# Nanobody design against a DUF1398 family protein

The starting design is a 112-residue nanobody (VHH) that has no well-defined placement on its target, a DUF1398 family protein from Parvibaculum sp. All structures and substitution effects described here are computed, not measured.

Target sequence, possibly one domain of the protein: MDERLVKSAHGMTFPDAVVRLAEAGVTRYTVDLIRFERTLYGSDDETLQDDVAINSMLEVAPRFSEAGVKAALAAVQAGKIDYAEFLRQIMAAGVASYAVFIKGRKIVYTGRDGDALAEPFPGGK

Starting nanobody: EVQLVESGGGLVQAGGSLRLSCVASGIDFDDILMAWYRQPPGNERDWVATISRYQTKYADSVKGRFTVSRDNAKNTLYLQMNSLEPEDTATYYCWDLRRRIWGQGTLVTVSS

The two are predicted to dock like this:
């Protein structure tokens, strides 16, 4: 993985960031919303870790709400909220972690007790 | 026993500098994720900066003027504040994101 290219994805929109991360050799990454950490994986299972803390006062709700996650997705895809607010809303919906599968072109949102919602990349199937 | 204790606040003239300290007792400083926040009088707490094992991020309003550093041997987080303005007047807090604990705060007053 090209660490410089990974760093250059900071601040990009999700579609642009995914392209840049793929160019860096990232095949998937996971975000832990309890620890505010991201682990990125390359094709040879090489790893890189960084953080995603933007507003550190956010807390993950105790119960997972699939409806809450879907509402936040609809709002961010409609341009009604930005990414920082999207993170706040999915955490309020009980998302403790999520995994982005760049090759699989889907995202899996997971609660503390193993509830999960798999969604395709925005604007794609 | 887990505690965060801020110090170094005080009265300073506009354009001046202060260095705040946060002594973090009972915390594994090597695995920290900590932040500085400030609460202006009559307002809510605002994020100032976050420091992790990997990087430091700053709010736009303080970028280039404030610098976060640490001394792991002393379990101390620092906030160097330069080019202070009256709008920087606030009670400053350190916060441990993983344990969700706050310090007691230290007051900074910037006079014109």
């Amino acid at each position: 993985m090209d660490e410089r290219l990974v760093k250059s994805a900071h601040g990009m929109t999700f579609p642009d960031a995914v392209v840049r991360l793929a160019e860096a050799g990232v095949t998937r990454y996971t975000v832990d919303l309890i620890r505010f950490e991201r682990t990125l994986y390359g094709s040879d299972d090489e790893t890189l870790q960084d953080d995603v803390a933007i507003n550190s006062m956010l807390e993950v709700a105790p119960r997972f709400s699939e409806a809450g996650v879907k509402a936040a997705l609809a709002a961010v895809q409609a341009g009604k909220i930005d990414y920082a607010e999207f993170l706040r809303q999915i955490m309020a919906a009980g998302v403790a972690s999520y995994a982005v599968f760049i090759k699989g072109r889907k995202i899996v949102y997971t609660g503390r007790d193993g509830d999960a919602l798999a969604e395709p990349f925005p604007g794609g199937k | 026993e887990v505690q965060l204790v801020e110090s170094g606040g005080g009265l300073v003239q506009a354009g001046g500098s202060l260095r705040l300290s946060c002594v973090a007792s009972g915390i594994d400083f090597d695995d920290i994720l900590m932040a500085w926040y400030r609460q202006p009088p009559g307002n809510e707490r605002d994020w100032v900066a976050t420091i992790s094992r990997y990087q430091t991020k700053y709010a736009d309003s303080v970028k280039g003027r404030f610098t976060v550093s640490r001394d792991n041997a002393k379990n101390t987080l620092y906030l160097q504040m330069n080019s202070l303005e009256p709008e920087d007047t606030a009670t400053y807090y350190c916060w441990d994101l993983r344990r969700r604990i706050w310090g007691q705060g230290t007051l900074v007053t910037v006079s014109s």

Residues are numbered sequentially along each chain, not by an antibody scheme. Every substitution is in the binder, and each trial is built on and compared with the template, the best design up to that point.

## 1. L33N, L97Q and R100K

With L33N in CDR1 and L97Q and R100K in CDR3, the design scores below the template. Two leucines become polar amides, while position 100 keeps its positive charge. Neither design docks reliably, so contacts cannot explain the drop, and the starting design remains the template.

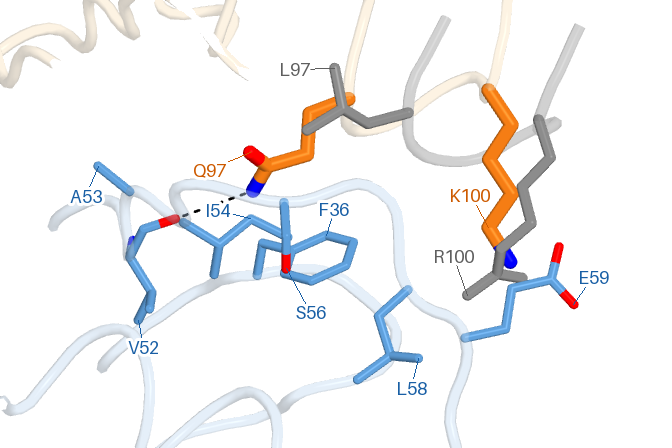
Binder R100K and L97Q with target F36, I54 and E59, showing old side chains in gray, new ones in orange and target residues in blue. Each close-up shows one of several predicted models, with close polar atoms joined by dashes; a bond that most other predictions lack is treated as absent in the text.

## 2. Q55N, L97Y and R100F

Combining Q55N in CDR2 with L97Y and R100F in CDR3 lowers predicted affinity. CDR3 gains two aromatic rings and loses a charge, and the amide at 55 is shortened. Aromatics often anchor interfaces, but no dependable placement emerges here, and none of the substitutions is kept.

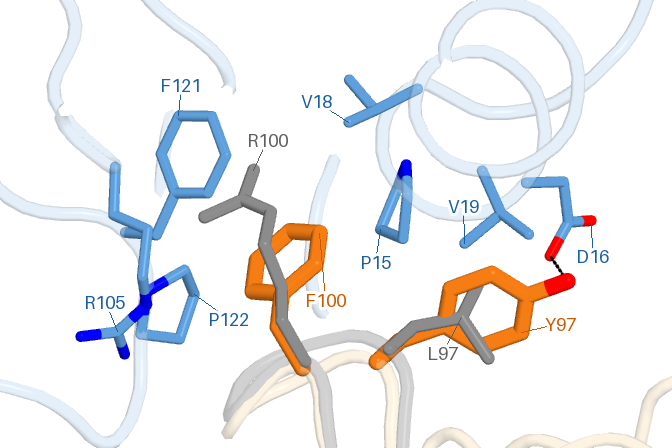
Binder R100F and L97Y with target P15, V18, V19 and F121, the old binder overlaid on the new pose.

## 3. Q55N and R98D

Q55N is paired with R98D, a charge reversal in CDR3, and computed binding goes down. The binder's position stays uncertain, leaving no contacts to show which substitution is responsible. The template is unchanged.

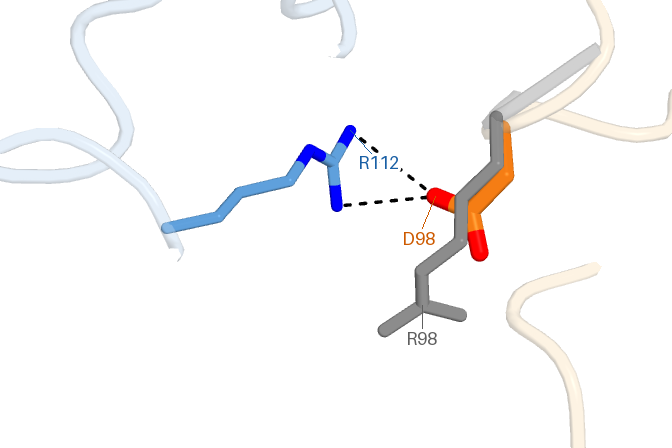
Binder R98D with target R112, the old binder overlaid on the new pose.

## 4. W95G, L97Y and R98H

The CDR3 variant W95G, L97Y and R98H underperforms in silico. It removes a large ring at the base of the loop, adds one at 97 and replaces arginine with a shorter, mostly neutral histidine. With no settled pose to explain the result, the set is dropped.

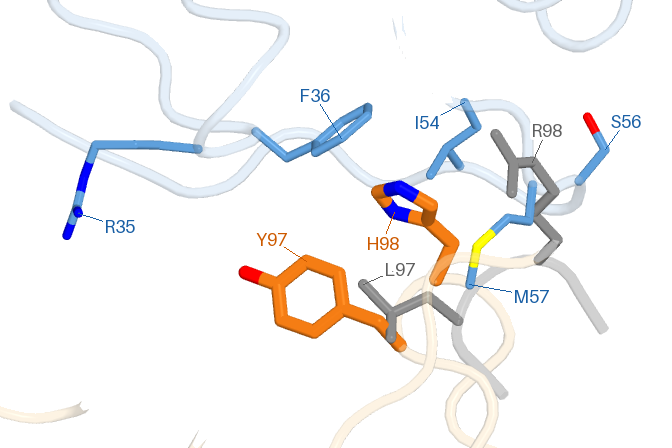
Binder R98H and L97Y with target R35, F36 and I54, the old binder overlaid on the new pose.

## 5. S52L and Y54R

S52L and Y54R, both in CDR2, leave predicted affinity about level. A small polar residue becomes hydrophobic and an aromatic becomes positively charged, yet the placement remains unresolved. Neither is carried forward.

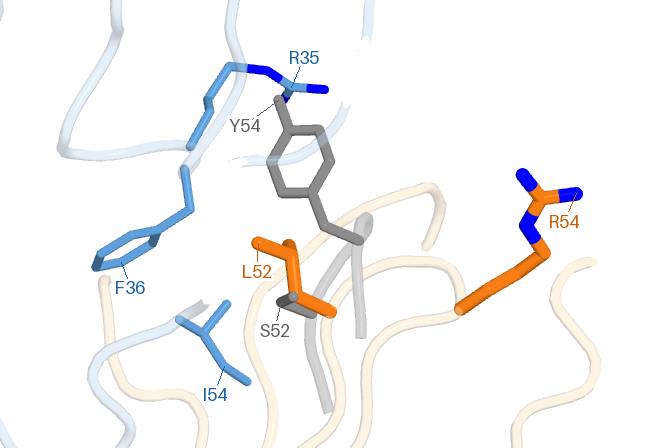
Binder S52L and Y54R with target R35, F36 and I54, the old binder overlaid on the new pose.

## 6. Y54S and K57Y

With Y54S and K57Y in CDR2, the design scores about the same as the template. Some contacts do appear: binder S54 grazes target D51, and binder Y57 rests on target A53. These light touches apparently add little, and the starting design stays in place.

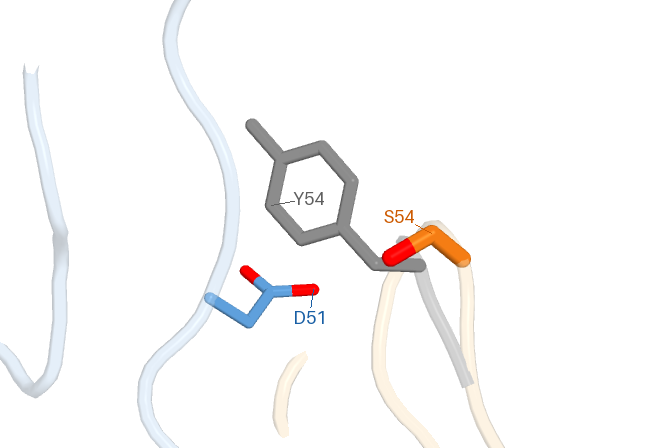
Binder Y54S with target D51, the old binder overlaid on the new pose.

## 7. S52A, R53K and Q55E

S52A, R53K and Q55E go into CDR2 together, and the modelled interface improves greatly. Where the template has no reliable placement, this variant settles against a target strand and the loop after it. Binder A52 packs against target D51, binder K53 makes a backbone hydrogen bond to that same aspartate, and binder E55 lies against target A53.

A small side chain at 52 may let CDR2 come close enough for the backbone to bond, though no substitution can be credited alone. All three enter the template.

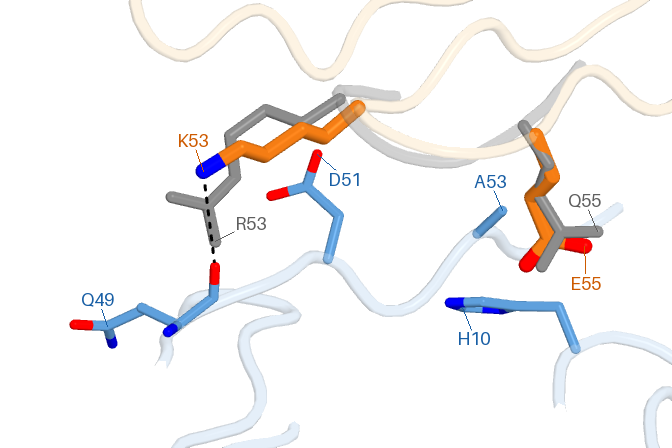
Binder R53K and Q55E with target H10, Q49, D51 and A53, the old binder overlaid on the new pose.

## 8. K57Q

K57Q, alone in CDR2, raises predicted affinity. The binder's lysine packs on target A53 and hydrogen-bonds to its backbone, whereas the neutral glutamine only brushes it. Meanwhile, binder R100 in CDR3 gains a salt bridge to target E59.

The gain belongs to this one substitution, but its cause may be indirect: giving up a local hydrogen bond could let the binder shift and form the charge pair. Q57 is kept.

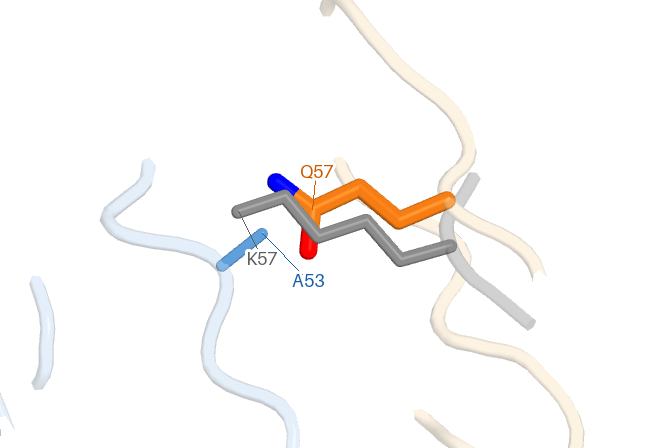
Binder K57Q with target A53.

## 9. D31N, I32R and R98N

After D31N and I32R in CDR1 and R98N in CDR3, computed binding goes down sharply. In the template, binder D31 has no lasting contact and I32 just reaches target D51. Binder R98 does much more. It forms a salt bridge with target D51, hydrogen-bonds to the backbone of target R35 and F36, and packs on R35 despite their like charges.

Asparagine has neither the reach nor the charge to do all this, and the variant loses its defined pose. R98N is the likeliest cause, although it is not isolated. The template stands.

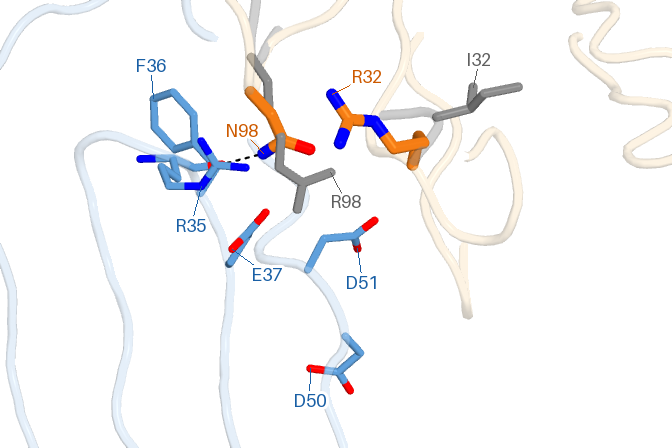
Binder R98N and I32R with target R35, F36, E37 and D51.

## 10. D31K, I32A and Y54F

D31K and I32A in CDR1, together with Y54F in CDR2, give a design that outperforms the template in silico. Neither new CDR1 residue holds a contact. Binder Y54 hydrogen-bonds to target E3 and packs on E3, K7 and D50. Phenylalanine gives up the bond but keeps that packing and extends it to target H10 and L48. Binder R100 also trades a hydrogen bond to the backbone of target I34 for packing on E59.

Without its hydroxyl, the ring may sit more snugly between the target's first helix and the strand carrying L48 and D50. The CDR1 changes could also contribute, and all three are adopted.

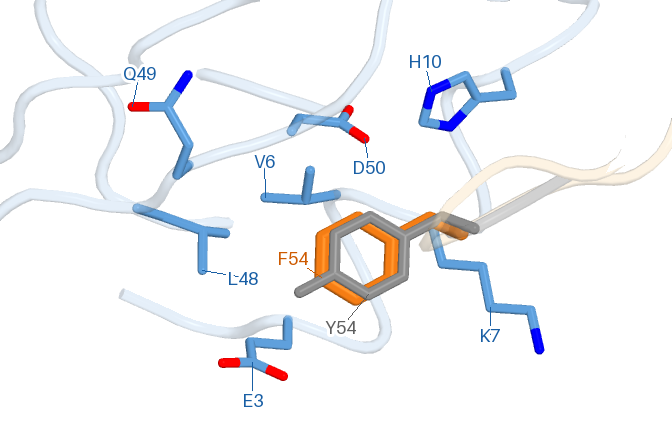
Binder Y54F with target E3, K7, H10, L48 and D50.

## 11. F54R and L97G

F54R in CDR2 with L97G in CDR3 scores far below the template. Binder F54 touches five target residues, while L97 makes only glancing contact with target F36 and I54. The variant no longer docks reliably. Arginine is probably a poor replacement for a flat, nonpolar ring, especially beside target K7, and glycine may loosen CDR3. Both are discarded.

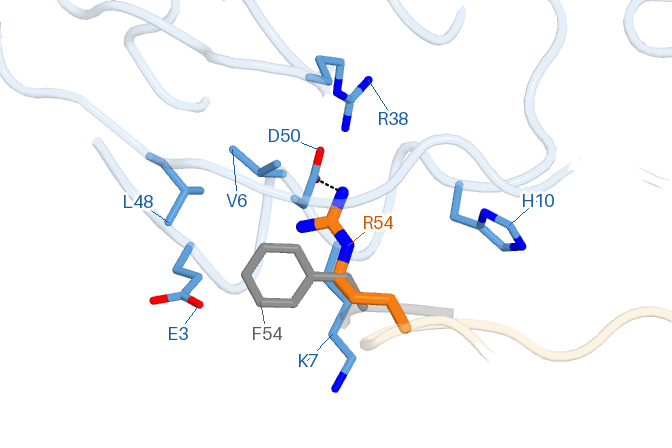
Binder F54R with target E3, K7, H10, L48 and D50.

## 12. F54I, Q57Y and R100E

With F54I and Q57Y in CDR2 and R100E in CDR3, predicted affinity is much lower. Isoleucine stays hydrophobic but lacks the ring's broad face, and tyrosine adds bulk where binder Q57 meets target A53. Glutamate at 100 puts a negative charge where arginine pairs with target E59. Any of these could contribute to the loss of a stable pose, and the template is retained.

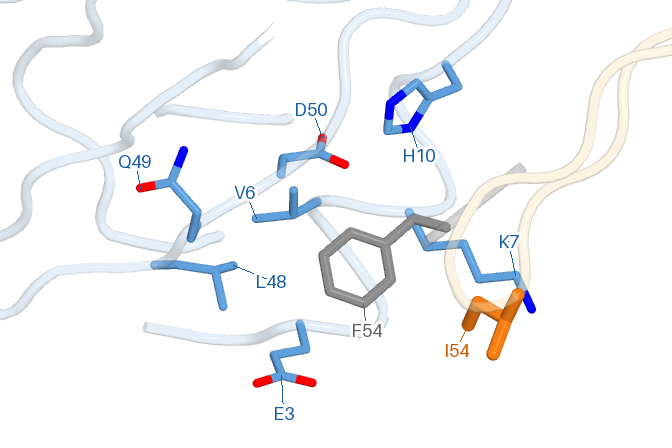
Binder F54I with target V6, K7, H10, L48 and D50, the variant overlaid on the earlier design's pose.

## 13. D28I, D30S and F54W

D28I and D30S in CDR1 accompany F54W in CDR2, and the modelled interface deteriorates. Positions 28 and 30 have no persistent contact before or after. Tryptophan keeps most of phenylalanine's neighbours, gaining target V6 but losing L48. Binder R100 stops packing on target E59 and regains its bond to the backbone of target I34.

The larger ring seems to fit less well, though the CDR1 changes cannot be excluded. The variant is set aside.

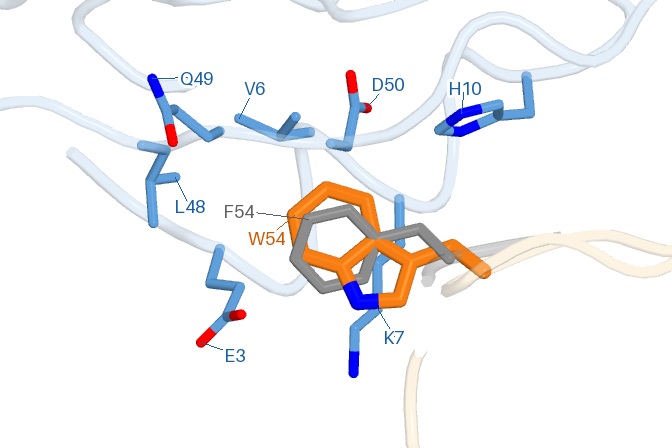
Binder F54W with target E3, V6, K7, H10, L48 and D50.

## 14. F54Y and L97F

F54Y in CDR2 and L97F in CDR3 together score below the template. Tyrosine restores the hydrogen bond to target E3 but, like tryptophan, misses L48. Binder F97 packs more fully than leucine on target F36 and I54. Elsewhere, binder T50 and Q57 leave target A53, and R100 again swaps packing on E59 for the I34 backbone bond.

The new contacts apparently do not offset the lost packing. This fits a preference for phenylalanine at 54 without isolating it, and neither substitution is kept.

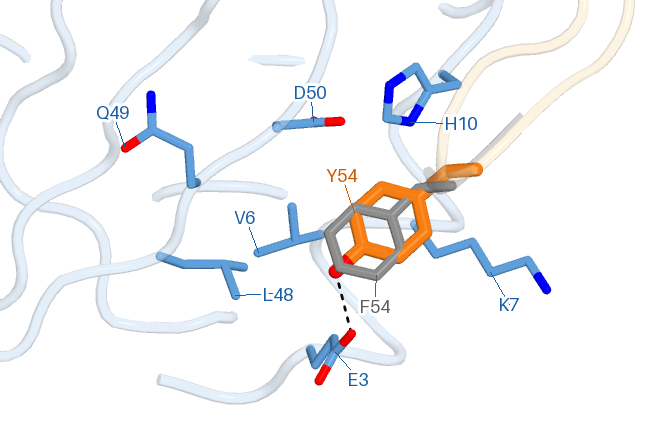
Binder F54Y with target E3, K7, H10, L48 and D50.

## 15. E55Y, Q57A and R98Q

The combination of E55Y and Q57A in CDR2 with R98Q in CDR3 underperforms by a wide margin in silico. In the template, binder E55 packs on target H10 and A53, Q57 on A53, and R98 links target D51 to the backbone of R35 and F36. The variant has no dependable pose.

Glutamine can donate hydrogen bonds but cannot form a salt bridge. As in trial 9, the loss of R98 is a plausible cause, mixed with other changes. The template holds.

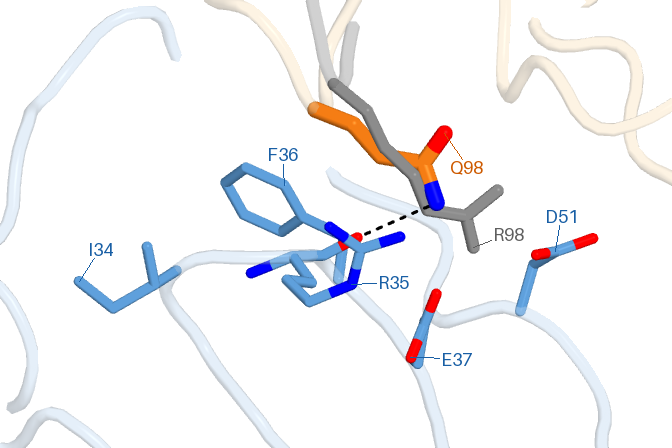
Binder R98Q with target R35, F36, E37 and D51.

## 16. D30S and L97Q

With D30S in CDR1 and L97Q in CDR3, computed binding goes up. Position 30 still makes no lasting contact. Binder Q97 packs on target F36, which leucine only skims. Binder T50, E55 and Q57 all leave target A53, and new hydrogen bonds form: T50 and Q57 to target N55, and framework Y37 to the backbone of target S56.

Glutamine may suit this rather polar loop while still offering carbon atoms to pack against F36, and removing an aspartate could help near an acidic surface. Each substitution appeared in a lower-scoring set, in trial 1 or 13, so context seems to matter. Both join the template.

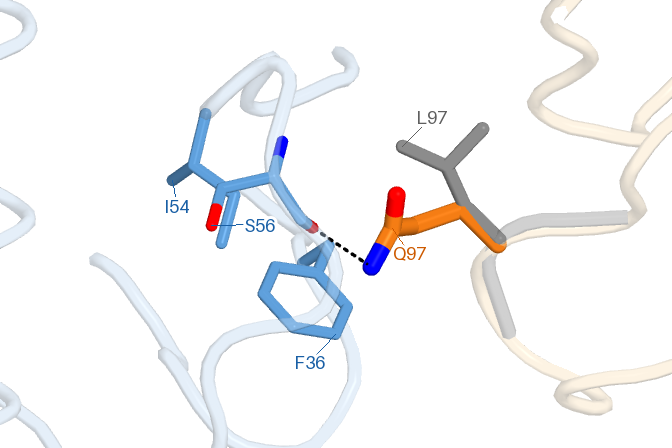
Binder L97Q with target F36, I54 and S56.

## 17. T50Y

T50Y in CDR2 leaves computed binding essentially unchanged. Tyrosine packs on target A53 and I54, binder L33 picks up A53, and binder Q97 bonds to the backbone of target V52 and I54. In exchange, binder positions 50 and 57 both lose their hydrogen bonds to target N55. The gains and losses appear to cancel, and T50 stays.

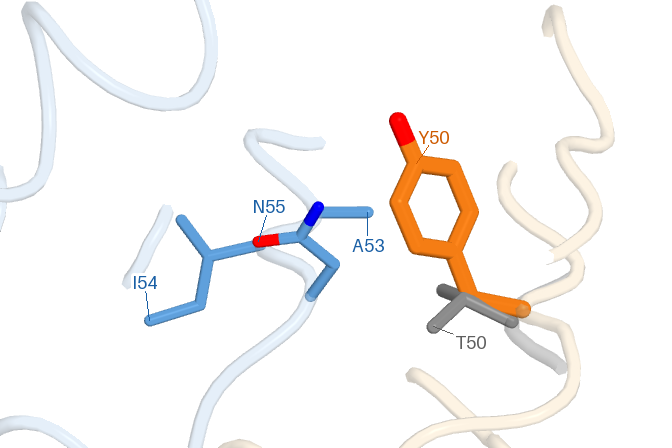
Binder T50Y with target A53, I54 and N55.

## 18. L33R, F54W and R100L

L33R in CDR1, F54W in CDR2 and R100L in CDR3 bring predicted affinity far below the template's. They alter binder L33's packing on target D51, the ring at 54, and R100's links to target E59 and the backbone of M57. The pose becomes uncertain.

Tryptophan kept a pose in trial 13, which points toward the crowding or charge of R33, or leucine's inability to make R100's polar bonds. None of the three is adopted.

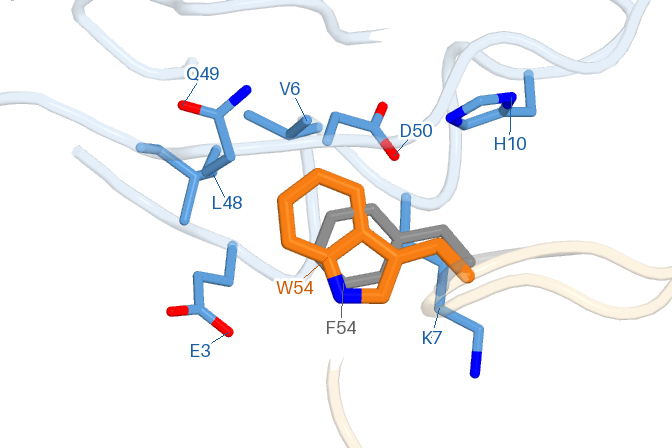
Binder F54W with target V6, K7, H10, L48 and D50, the variant overlaid on the earlier design's pose.

## The resulting design

The best design is the one from trial 16, carrying D30S, D31K, I32A, S52A, R53K, Y54F, Q55E, K57Q and L97Q. It scores far above the start and has a confidently predicted interface.

Final sequence: EVQLVESGGGLVQAGGSLRLSCVASGIDFSKALMAWYRQPPGNERDWVATIAKFETQYADSVKGRFTVSRDNAKNTLYLQMNSLEPEDTATYYCWDQRRRIWGQGTLVTVSS

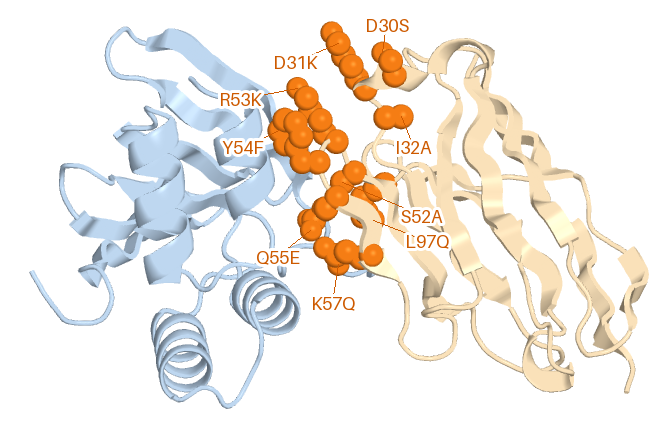
The whole final complex, with the target in pale blue, the binder in pale orange and side chains that differ from the start as orange spheres.

## What this target wants from a binder

The predictions favor a CDR2 that lies close against the target strand around D51. Binder L33 and a small A52 pack on that aspartate, while K53 hydrogen-bonds to it through the backbone and also bonds to the backbone of target Q49. Phenylalanine is the favored residue at binder position 54, among target V6, K7, H10, L48 and D50, with binder E55 also resting on H10.

In CDR3, the predictions favor two arginines. Binder R98 pairs with target E37 and D51 and bonds to the backbone of R35 and F36. Binder R100 pairs with target E59 and bonds to the backbone of M57. Beside them, a neutral, polar Q97 packs on target F36.

The target loop from N55 to M57 is met by hydrogen-bonding and aromatic side chains. Binder T50 and Q57 bond to target N55, although tyrosine at 50 does about as well through other contacts. In the framework, W47 packs on target N55, Y37 bonds to the backbone of S56, and Y37 and W102 pack on M57.

The predictions argue against returning lysine to binder position 57, replacing either CDR3 arginine, or removing the ring at 54. Tyrosine and tryptophan at 54 also look less suitable than phenylalanine. Apart from position 57, these cautions rest on combined substitutions, so the share of each remains an inference.